A nanobody against a T9SS type A sorting domain

The target is a T9SS type A sorting domain-containing protein from the Bacteroidota/Chlorobiota group.

Target sequence: MGEIPENYSIQQNYPNPFNPSTKFTFSLPEENKVVINVFNAMGELVKEIDKGILSHGYFEQDFEMGTESSGMYFCQVLCTNTISGRTKSLTIKMVLMK

Starting nanobody, numbered sequentially along the chain: QVQLVESGGGLVQPGGSLRLSCAASGFTISISAMGWYRQAPGKQRELVARFIIGGTAIYADSVKGRFTISGDNAKNTVYLQMNSLKPEDTAVYYCNAQDVDIFSSDDEYDYWGQGTQVTVSS

In silico complex, binder last:
Amino acid sequence: MGEIPENYSIQQNYPNPFNPSTKFTFSLPEENKVVINVFNAMGELVKEIDKGILSHGYFEQDFEMGTESSGMYFCQVLCTNTISGRTKSLTIKMVLMK
Amino acid sequence: QVQLVESGGGLVQPGGSLRLSCAASGFTISISAMGWYRQAPGKQRELVARFIIGGTAIYADSVKGRFTISGDNAKNTVYLQMNSLKPEDTAVYYCNAQDVDIFSSDDEYDYWGQGTQVTVSS
Repeated sequence: MGEIPENYSIQQNYPNPFNPSTKFTFSLPEENKVVINVFNAMGELVKEIDKGILSHGYFEQDFEMGTESSGMYFCQVLCTNTISGRTKSLTIKMVLMK
Repeated sequence: QVQLVESGGGLVQPGGSLRLSCAASGFTISISAMGWYRQAPGKQRELVARFIIGGTAIYADSVKGRFTISGDNAKNTVYLQMNSLKPEDTAVYYCNAQDVDIFSSDDEYDYWGQGTQVTVSS
């Protein structure tokens, strides 16, 4: 079967809480265009990372948020399947504690 | 209540052009969540063109260079300009809007129109 994930997934970031760096992993079962958005607790977008087109597989994303205030953040991995055009949202909650 | 209404389909000769419209009503959804699919008899529904996050458009390989998606945010309407039409473009064309929740991994909601027939025949 190879190393093709069966499902979209996202793992909690580690370390969490973090200061100011952390990382998480996510998986894609098919080719997707991927954008990673980070929102603060008020729902404001504070960081956007355009990953471009990623094949199927497992991915690790590093973050550094030294310019942001301590608090809760939502990290959203938006995946748009390049064949079907369908979008999947994978979200984790992260805590920055400076 | 979400409603999507397609229009602009019809019969056209090979090499011709058509412009499809899809107006969304009943909720506040960005045209960046909308797109076009098609289904020919006996085949699975397939992507034609859609907007994705960031406002970029993606296209099926079979239509690149011939079809263009565009939109009018003020009217909550997306368009599909179809040029250089071929017999294999014959299908029912469907408008889709997909709503995703930025705070949850599992809330994906689909809205589909009734479809508009496009027939390319000499």

All structures and outcomes here come from computer prediction, and none has been measured at the bench.

The first round makes two replacements in the binder, I58Y and I102H. I58, in CDR2, only grazes target T80, N81 and G85, while I102, in CDR3, rests on target F39 and hydrogen-bonds through its backbone to target T91. The pair is predicted to be harmful, so the starting design remains the incumbent, the best design so far. No reliable complex emerges. A polar histidine may suit F39 less well than isoleucine does, but either replacement could be responsible.

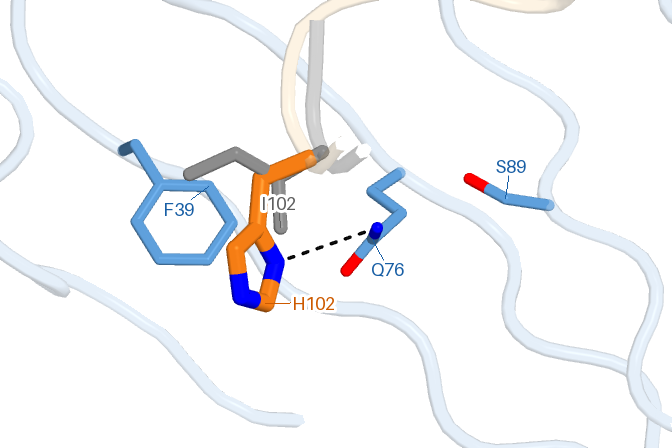
I102H beside target F39, Q76 and S89, with the old side chain in gray, the new one in orange and target residues in blue. Here and below, any dashes link polar atoms that lie close in one sampled model; the discussion ignores those that don't recur across predictions.

Round 2 combines I58S with S104A in CDR3. Both original residues make only glancing contact, I58 as before and S104 with target S89 and T91. The prediction is that the combination is harmful, and it is dropped. The binding pose becomes uncertain, which such faint contacts do not explain.

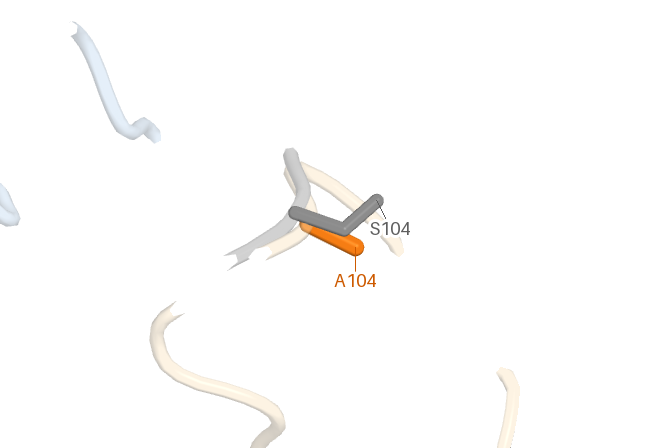
S104A, with no target residue close enough to be drawn.

Round 3 introduces I52E and N96E. In CDR2, I52 lies against target K33 and T80; in CDR3, N96 hydrogen-bonds to target R86. Together they are predicted to be harmful and are discarded. The model cannot place this variant with confidence. Although each glutamate has a positive target residue nearby, a charge in an interface must repay the cost of shedding water, and one or both may fail to do so.

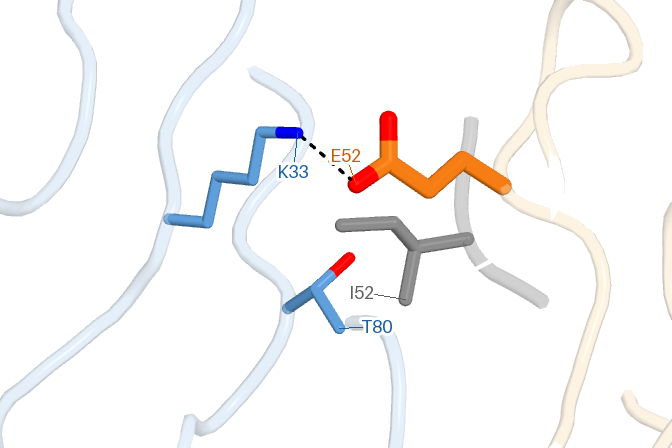
I52E with target K33 and T80.

Round 4 pairs I52Q, at the same contact with target K33 and T80, with S105Y in CDR3, where serine hydrogen-bonds to the backbone of target T91. This pair is also predicted to be harmful and is set aside, with no dependable pose to inspect. Glutamine may be too polar for the first site, or tyrosine too large for the second.

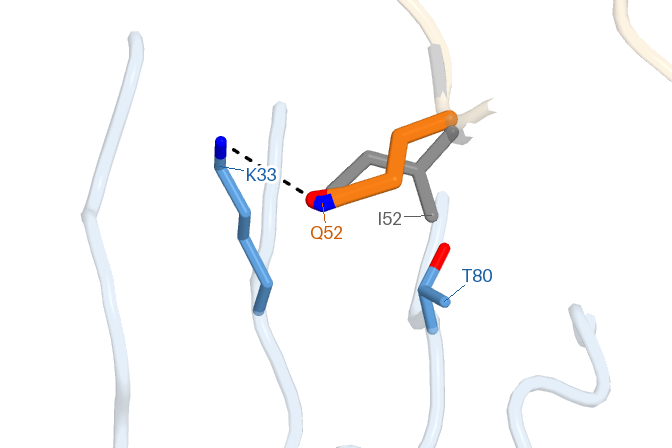
I52Q with target K33 and T80.

In round 5, I52S and S105V revisit the same packing contact and hydrogen bond. Again the predicted effect is harmful, the pose is unresolved and the incumbent stays. The results so far are consistent with a preference for a nonpolar side chain at binder position 52, although no replacement there is tested alone.

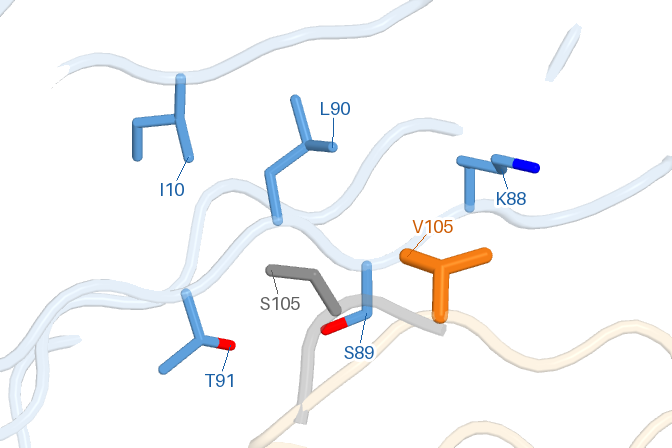
S105V near target I10, K88, S89, L90 and T91.

Round 6 makes the single replacement R50Y in CDR2. The arginine lies against target G85 and hydrogen-bonds to its backbone, while sitting near the like charge of target R86. Tyrosine is predicted to be very harmful and is rejected. It yields no trustworthy pose. A stiff ring probably cannot reproduce the reach of a long, flexible donor, and any relief of charge repulsion does not compensate.

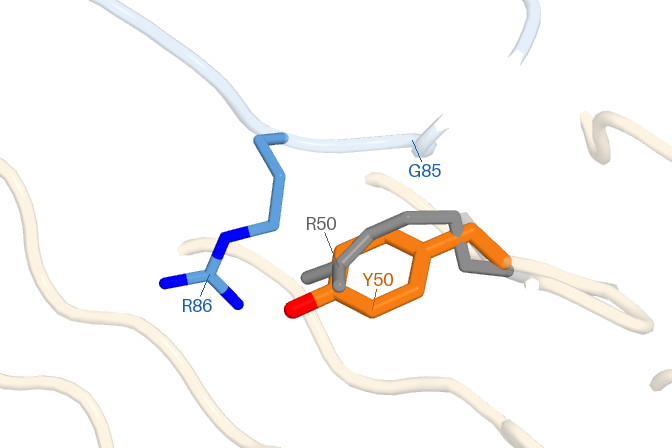
R50Y, laid onto the earlier design's pose, with target G85 and R86.

Round 7 tries R50K at that same contact with target G85. The replacement is predicted to be harmless, and with no clear gain the incumbent keeps its arginine. Lysine preserves both the packing and the backbone hydrogen bond. This suggests that the site needs a flexible donor of sufficient length, which either basic residue can supply.

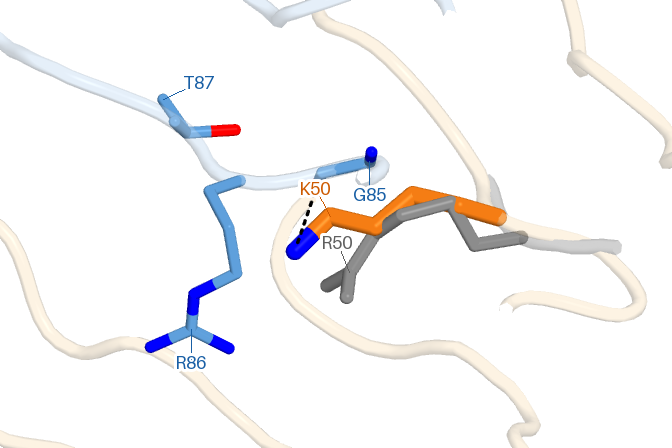
R50K with target G85, R86 and T87.

Round 8 makes I53Y in CDR2, where isoleucine touches target L78. This is predicted to be helpful, and the variant becomes the incumbent. Tyrosine keeps the L78 contact, extends over target V35 and N37, and hydrogen-bonds to target E48. A broad ring with a polar tip seems well matched to a strand surface where nonpolar and polar side chains lie together.

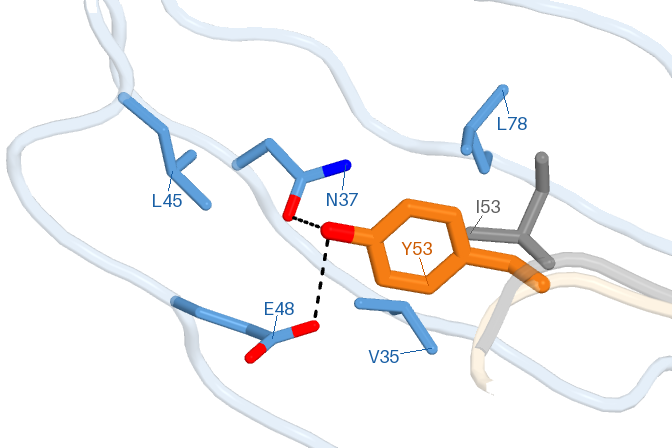
I53Y among target V35, N37, L45, E48 and L78.

Round 9 changes CDR3 with V100F and S104G. V100 sits on target T87 and S89, and S104 brushes target S89 and T91. The pair is predicted to be helpful, and both are carried forward. F100 retains the valine's contacts and also reaches target L78, while G104 has no steady partner. Binder I102 gains contact with target G43, though the hydrogen bonds from binder R50 and S105 to the target backbone disappear. Fuller coverage of L78 is a plausible cause, but glycine may also help the loop settle.

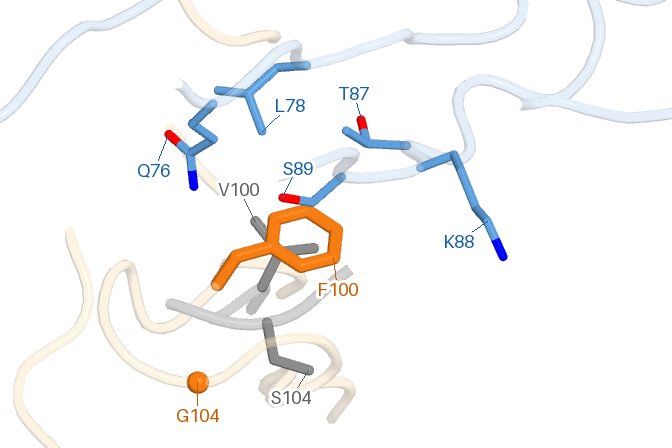
V100F and S104G with target Q76, L78, T87, K88 and S89.

Round 10 tests G55R at a CDR2 position that has no steady contact with the target. The prediction is harmless, with no real gain, so it is not adopted. R55 forms a salt bridge with target E48. Binder R50 regains its hydrogen bond, binder Y53 bonds to target Q76, and binder T56 meets target K33, while binder I52 leaves K33 and binder I102 leaves target G43. These exchanges may cancel, and an exposed salt bridge often contributes little.

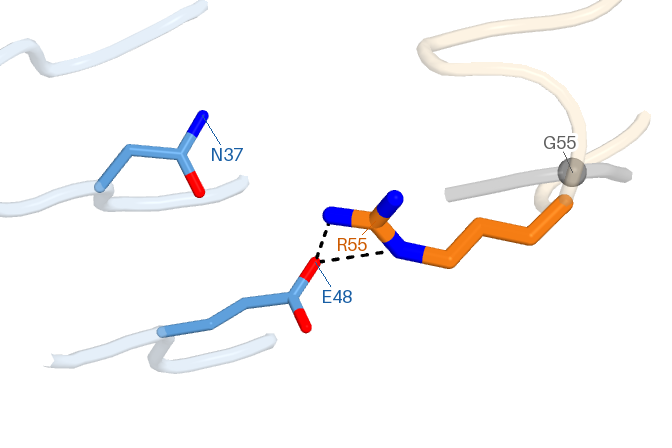
G55R with target N37 and E48.

Round 11 combines Y53F, Q98E and F100P. In the incumbent, Y53 covers target V35 and L78. Q98, in CDR3, lies on target T87 and hydrogen-bonds to its backbone, and F100 spans target L78, T87 and S89. The set is predicted to be very harmful and is discarded. E98 gains a salt bridge with target R86, but F53 loses V35, P100 loses S89, and binder I102 slips off target G43. Reduced packing and a proline's restraint on the loop may both contribute.

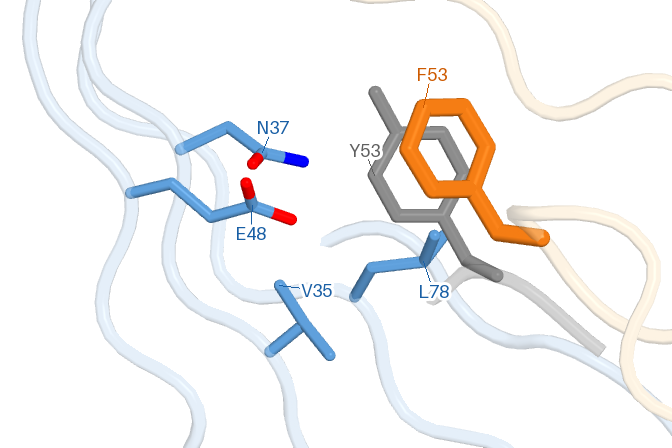
Y53F with target V35, N37, E48 and L78.

Round 12 brings Y53I, T56Q and I102M. Y53 rests on target V35 and L78, T56 in CDR2 skims target K33, and I102 contacts target F39 and G43. The three together are predicted to be harmful, and none is kept. I53 and Q56 have the same partners as their predecessors, M102 keeps only F39, and binder R50 recovers its hydrogen bond. Since tyrosine outperformed isoleucine in round 8, undoing that replacement probably accounts for part of the decline.

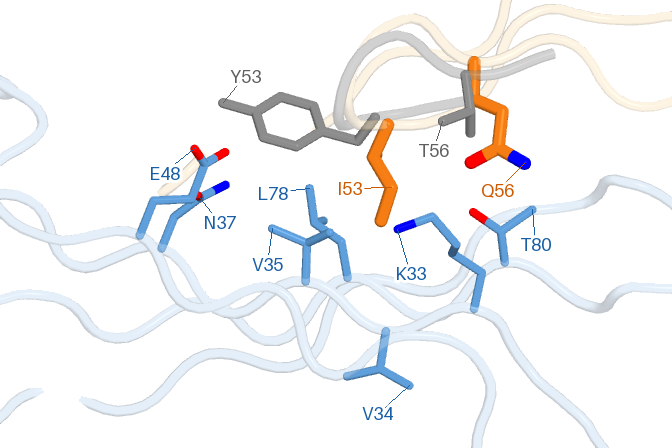
Y53I and T56Q with target K33, V35, N37, E48, L78 and T80.

Round 13 isolates Q98E, replacing the glutamine that lies on target T87 and bonds to its backbone. On its own it is predicted to be harmful, and glutamine stays. E98 still hydrogen-bonds to T87 and adds a salt bridge with target R86, but its packing shifts from T87 to R86, and binder F100 loses target L78. Because binder D110 already pairs with R86, a second acid may offer too little to pay for its partial burial.

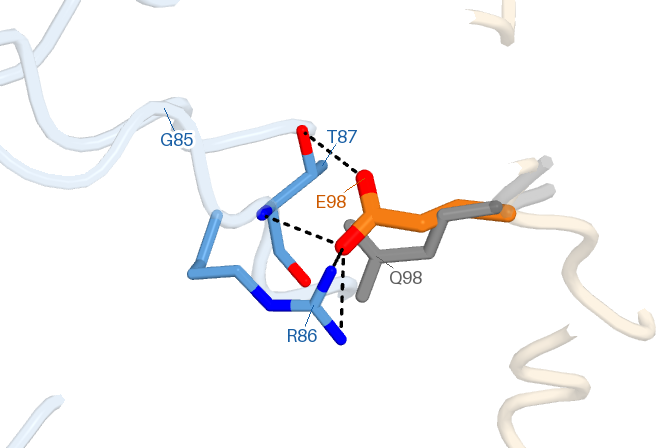
Q98E with target G85, R86 and T87.

Round 14 joins G55R, at the glycine with no steady partner, to Q98E, at the contact with target T87. A harmful effect is predicted, and the incumbent is unchanged. E98 again pairs with target R86, whereas R55 finds no lasting contact. Gains at binder R50, T56 and I58 come with the loss of binder I102's contact with target G43. Given the separate tests of each replacement, the glutamate is the likelier cause.

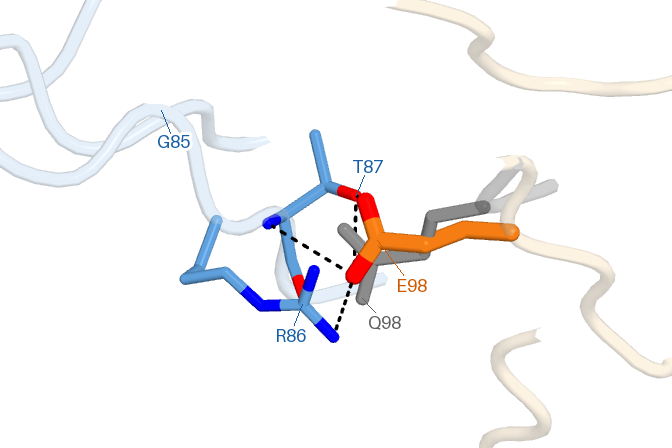
Q98E with target G85, R86 and T87.

Round 15 makes D110Y in CDR3, replacing the aspartate that forms a salt bridge with target R86. This is predicted to be very harmful and is not retained. Tyrosine lies against R86 and hydrogen-bonds to it, but cannot balance its charge. Binder N96 loses its bond to R86, binder R50 is no longer close to that arginine, and binder I102 leaves target G43. The aspartate probably holds R86 in position for a wider polar network.

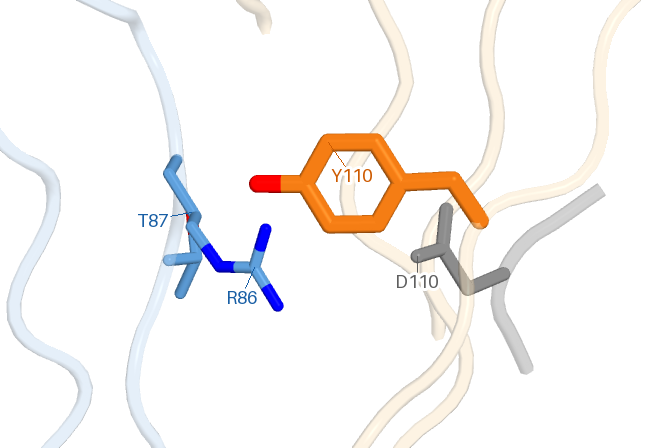
D110Y with target R86 and T87.

Round 16 combines R50S, Q98N and I102M. The original residues contact target G85, target T87, and target F39 and G43, respectively. In prediction the combination is very harmful, and it is dropped. No convincing complex is obtained. Serine and asparagine are shorter than the residues they replace and may fall short of the target backbone, though the individual effects cannot be separated.

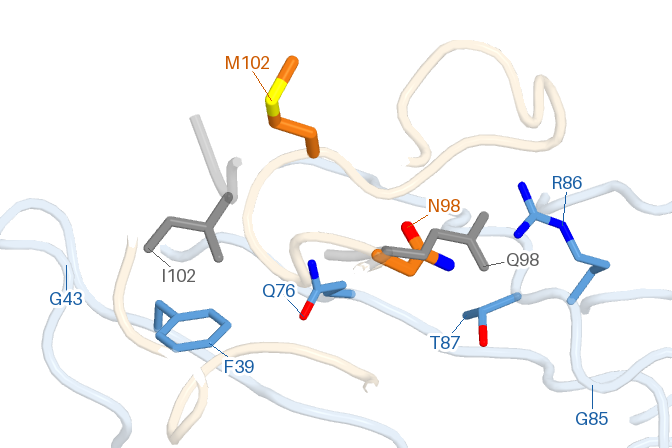
I102M and Q98N, laid onto the earlier design's pose, with target F39, G43, Q76, G85, R86 and T87.

Round 17 tries Q98H, again at the glutamine bonded to the backbone of target T87. Histidine is predicted to be very harmful, so the incumbent stands. The ring touches T87 without making that hydrogen bond. Binder N96 also loses its bond to target R86, and binder F100 and I102 lose target S89 and G43, respectively. A rigid ring apparently cannot match the geometry of the flexible amide, and the mismatch seems to spread along CDR3.

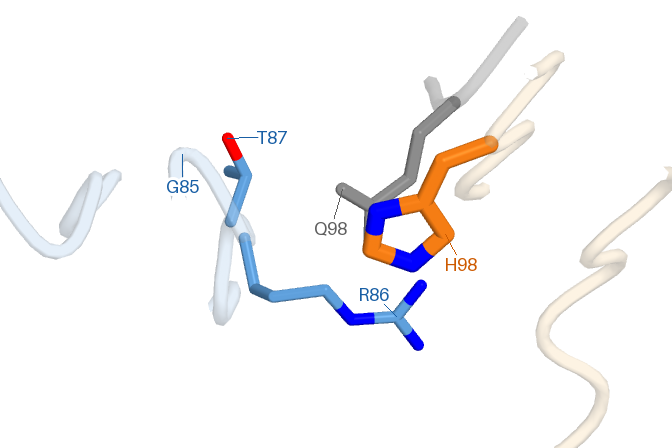
Q98H with target G85, R86 and T87.

Round 18 makes A33V, G55R and I58L in the binder. Neither A33, in CDR1, nor G55 has a steady partner, and I58 only skirts target T80, N81, T82 and G85. The set is predicted to be helpful, and all three enter the new incumbent. V33 packs against target T87, L58 settles on target T82, and R55 lies against target E48 in a salt bridge. The surrounding contacts shift as in round 10. Since G55R alone made little difference, the added nonpolar packing probably matters, perhaps in concert with the arginine.

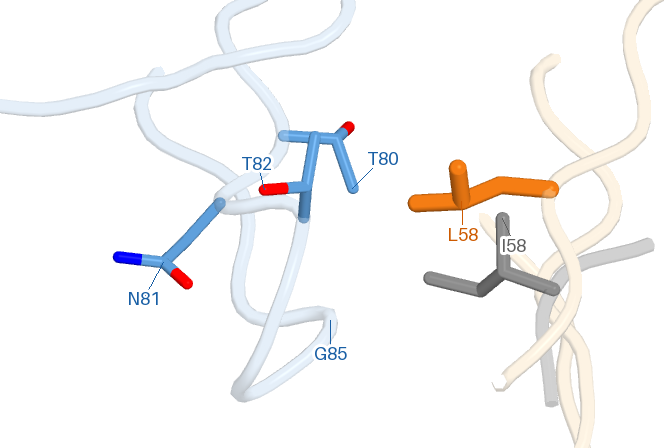
I58L with target T80, N81, T82 and G85.

Round 19 combines R50K, Y53H and Q98T. R50 bonds to the backbone of target G85, Y53 covers target L78 and bonds to target Q76, and Q98 lies on target R86 and T87, bonding to the latter's backbone. The predicted result is very harmful, and the variant is discarded. K50 keeps its bond and H53 finds one with target N37, but T98 scarcely reaches T87. Binder V33, I52 and N96 lose contacts, while binder E108 gains some at target K88 and S89. Lysine was tolerated earlier, so suspicion falls on the other two replacements, particularly the short threonine.

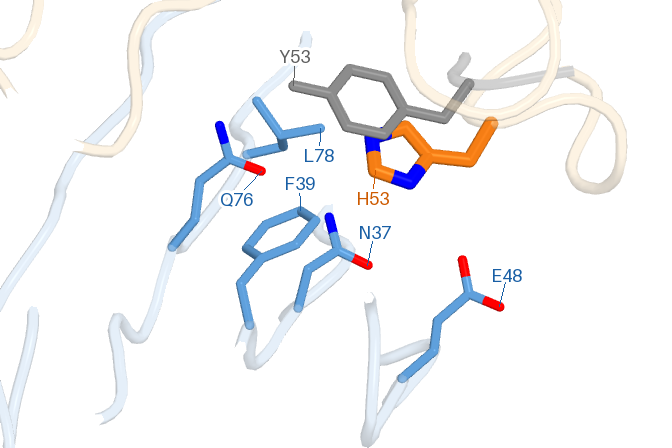
Y53H with target N37, F39, E48, Q76 and L78.

The best design overall is the incumbent from round 18, carrying A33V, I53Y, G55R, I58L, V100F and S104G. It is predicted to be far better than the start, and its interface is modelled with confidence.

Final sequence: QVQLVESGGGLVQPGGSLRLSCAASGFTISISVMGWYRQAPGKQRELVARFIYGRTALYADSVKGRFTISGDNAKNTVYLQMNSLKPEDTAVYYCNAQDFDIFGSDDEYDYWGQGTQVTVSS

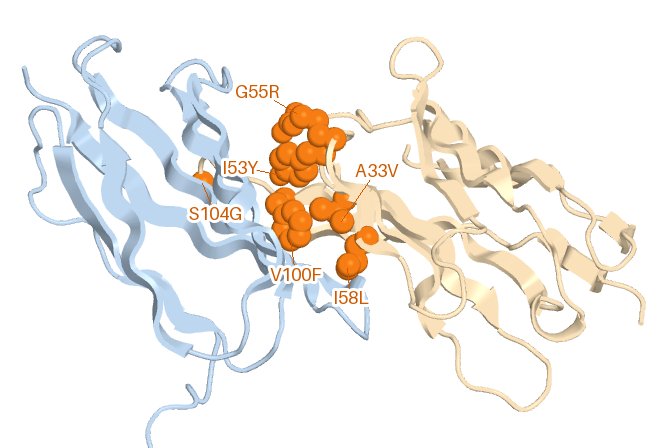
The final complex, with the target in pale blue, the binder in pale orange and side chains that differ from the start as orange spheres.

The predictions favor a binder that makes precise polar contacts with target S84 through T87. Binder position 50 calls for a long donor, arginine or lysine, to reach the G85 backbone. Position 98 does best with glutamine against the T87 backbone, and aspartate at 110 pairs with target R86, supported by binder N96. Framework Y37 and L47 of the binder also meet target S84 and G85, although neither is varied.

Around this core, the predictions favor broad packing. Tyrosine at binder position 53 and phenylalanine at 100 cover target L78, while binder I102 and F103 cover the patch around target F39. Aliphatic residues at binder positions 33, 52 and 58 suit target T87, T80 and T82, respectively, and arginine at 55 can meet target E48. Among these, only the tyrosine shows a predicted benefit when tested alone.

The replacements to avoid are tyrosine at binder position 50 or 110, and glutamate or histidine at 98. Shorter side chains at 50 and 98 and polar ones at 52 also look unfavorable, though that evidence comes from combined replacements. On this target, a new salt bridge is not by itself a sign of stronger predicted binding, and the gains come with added packing around the existing polar core.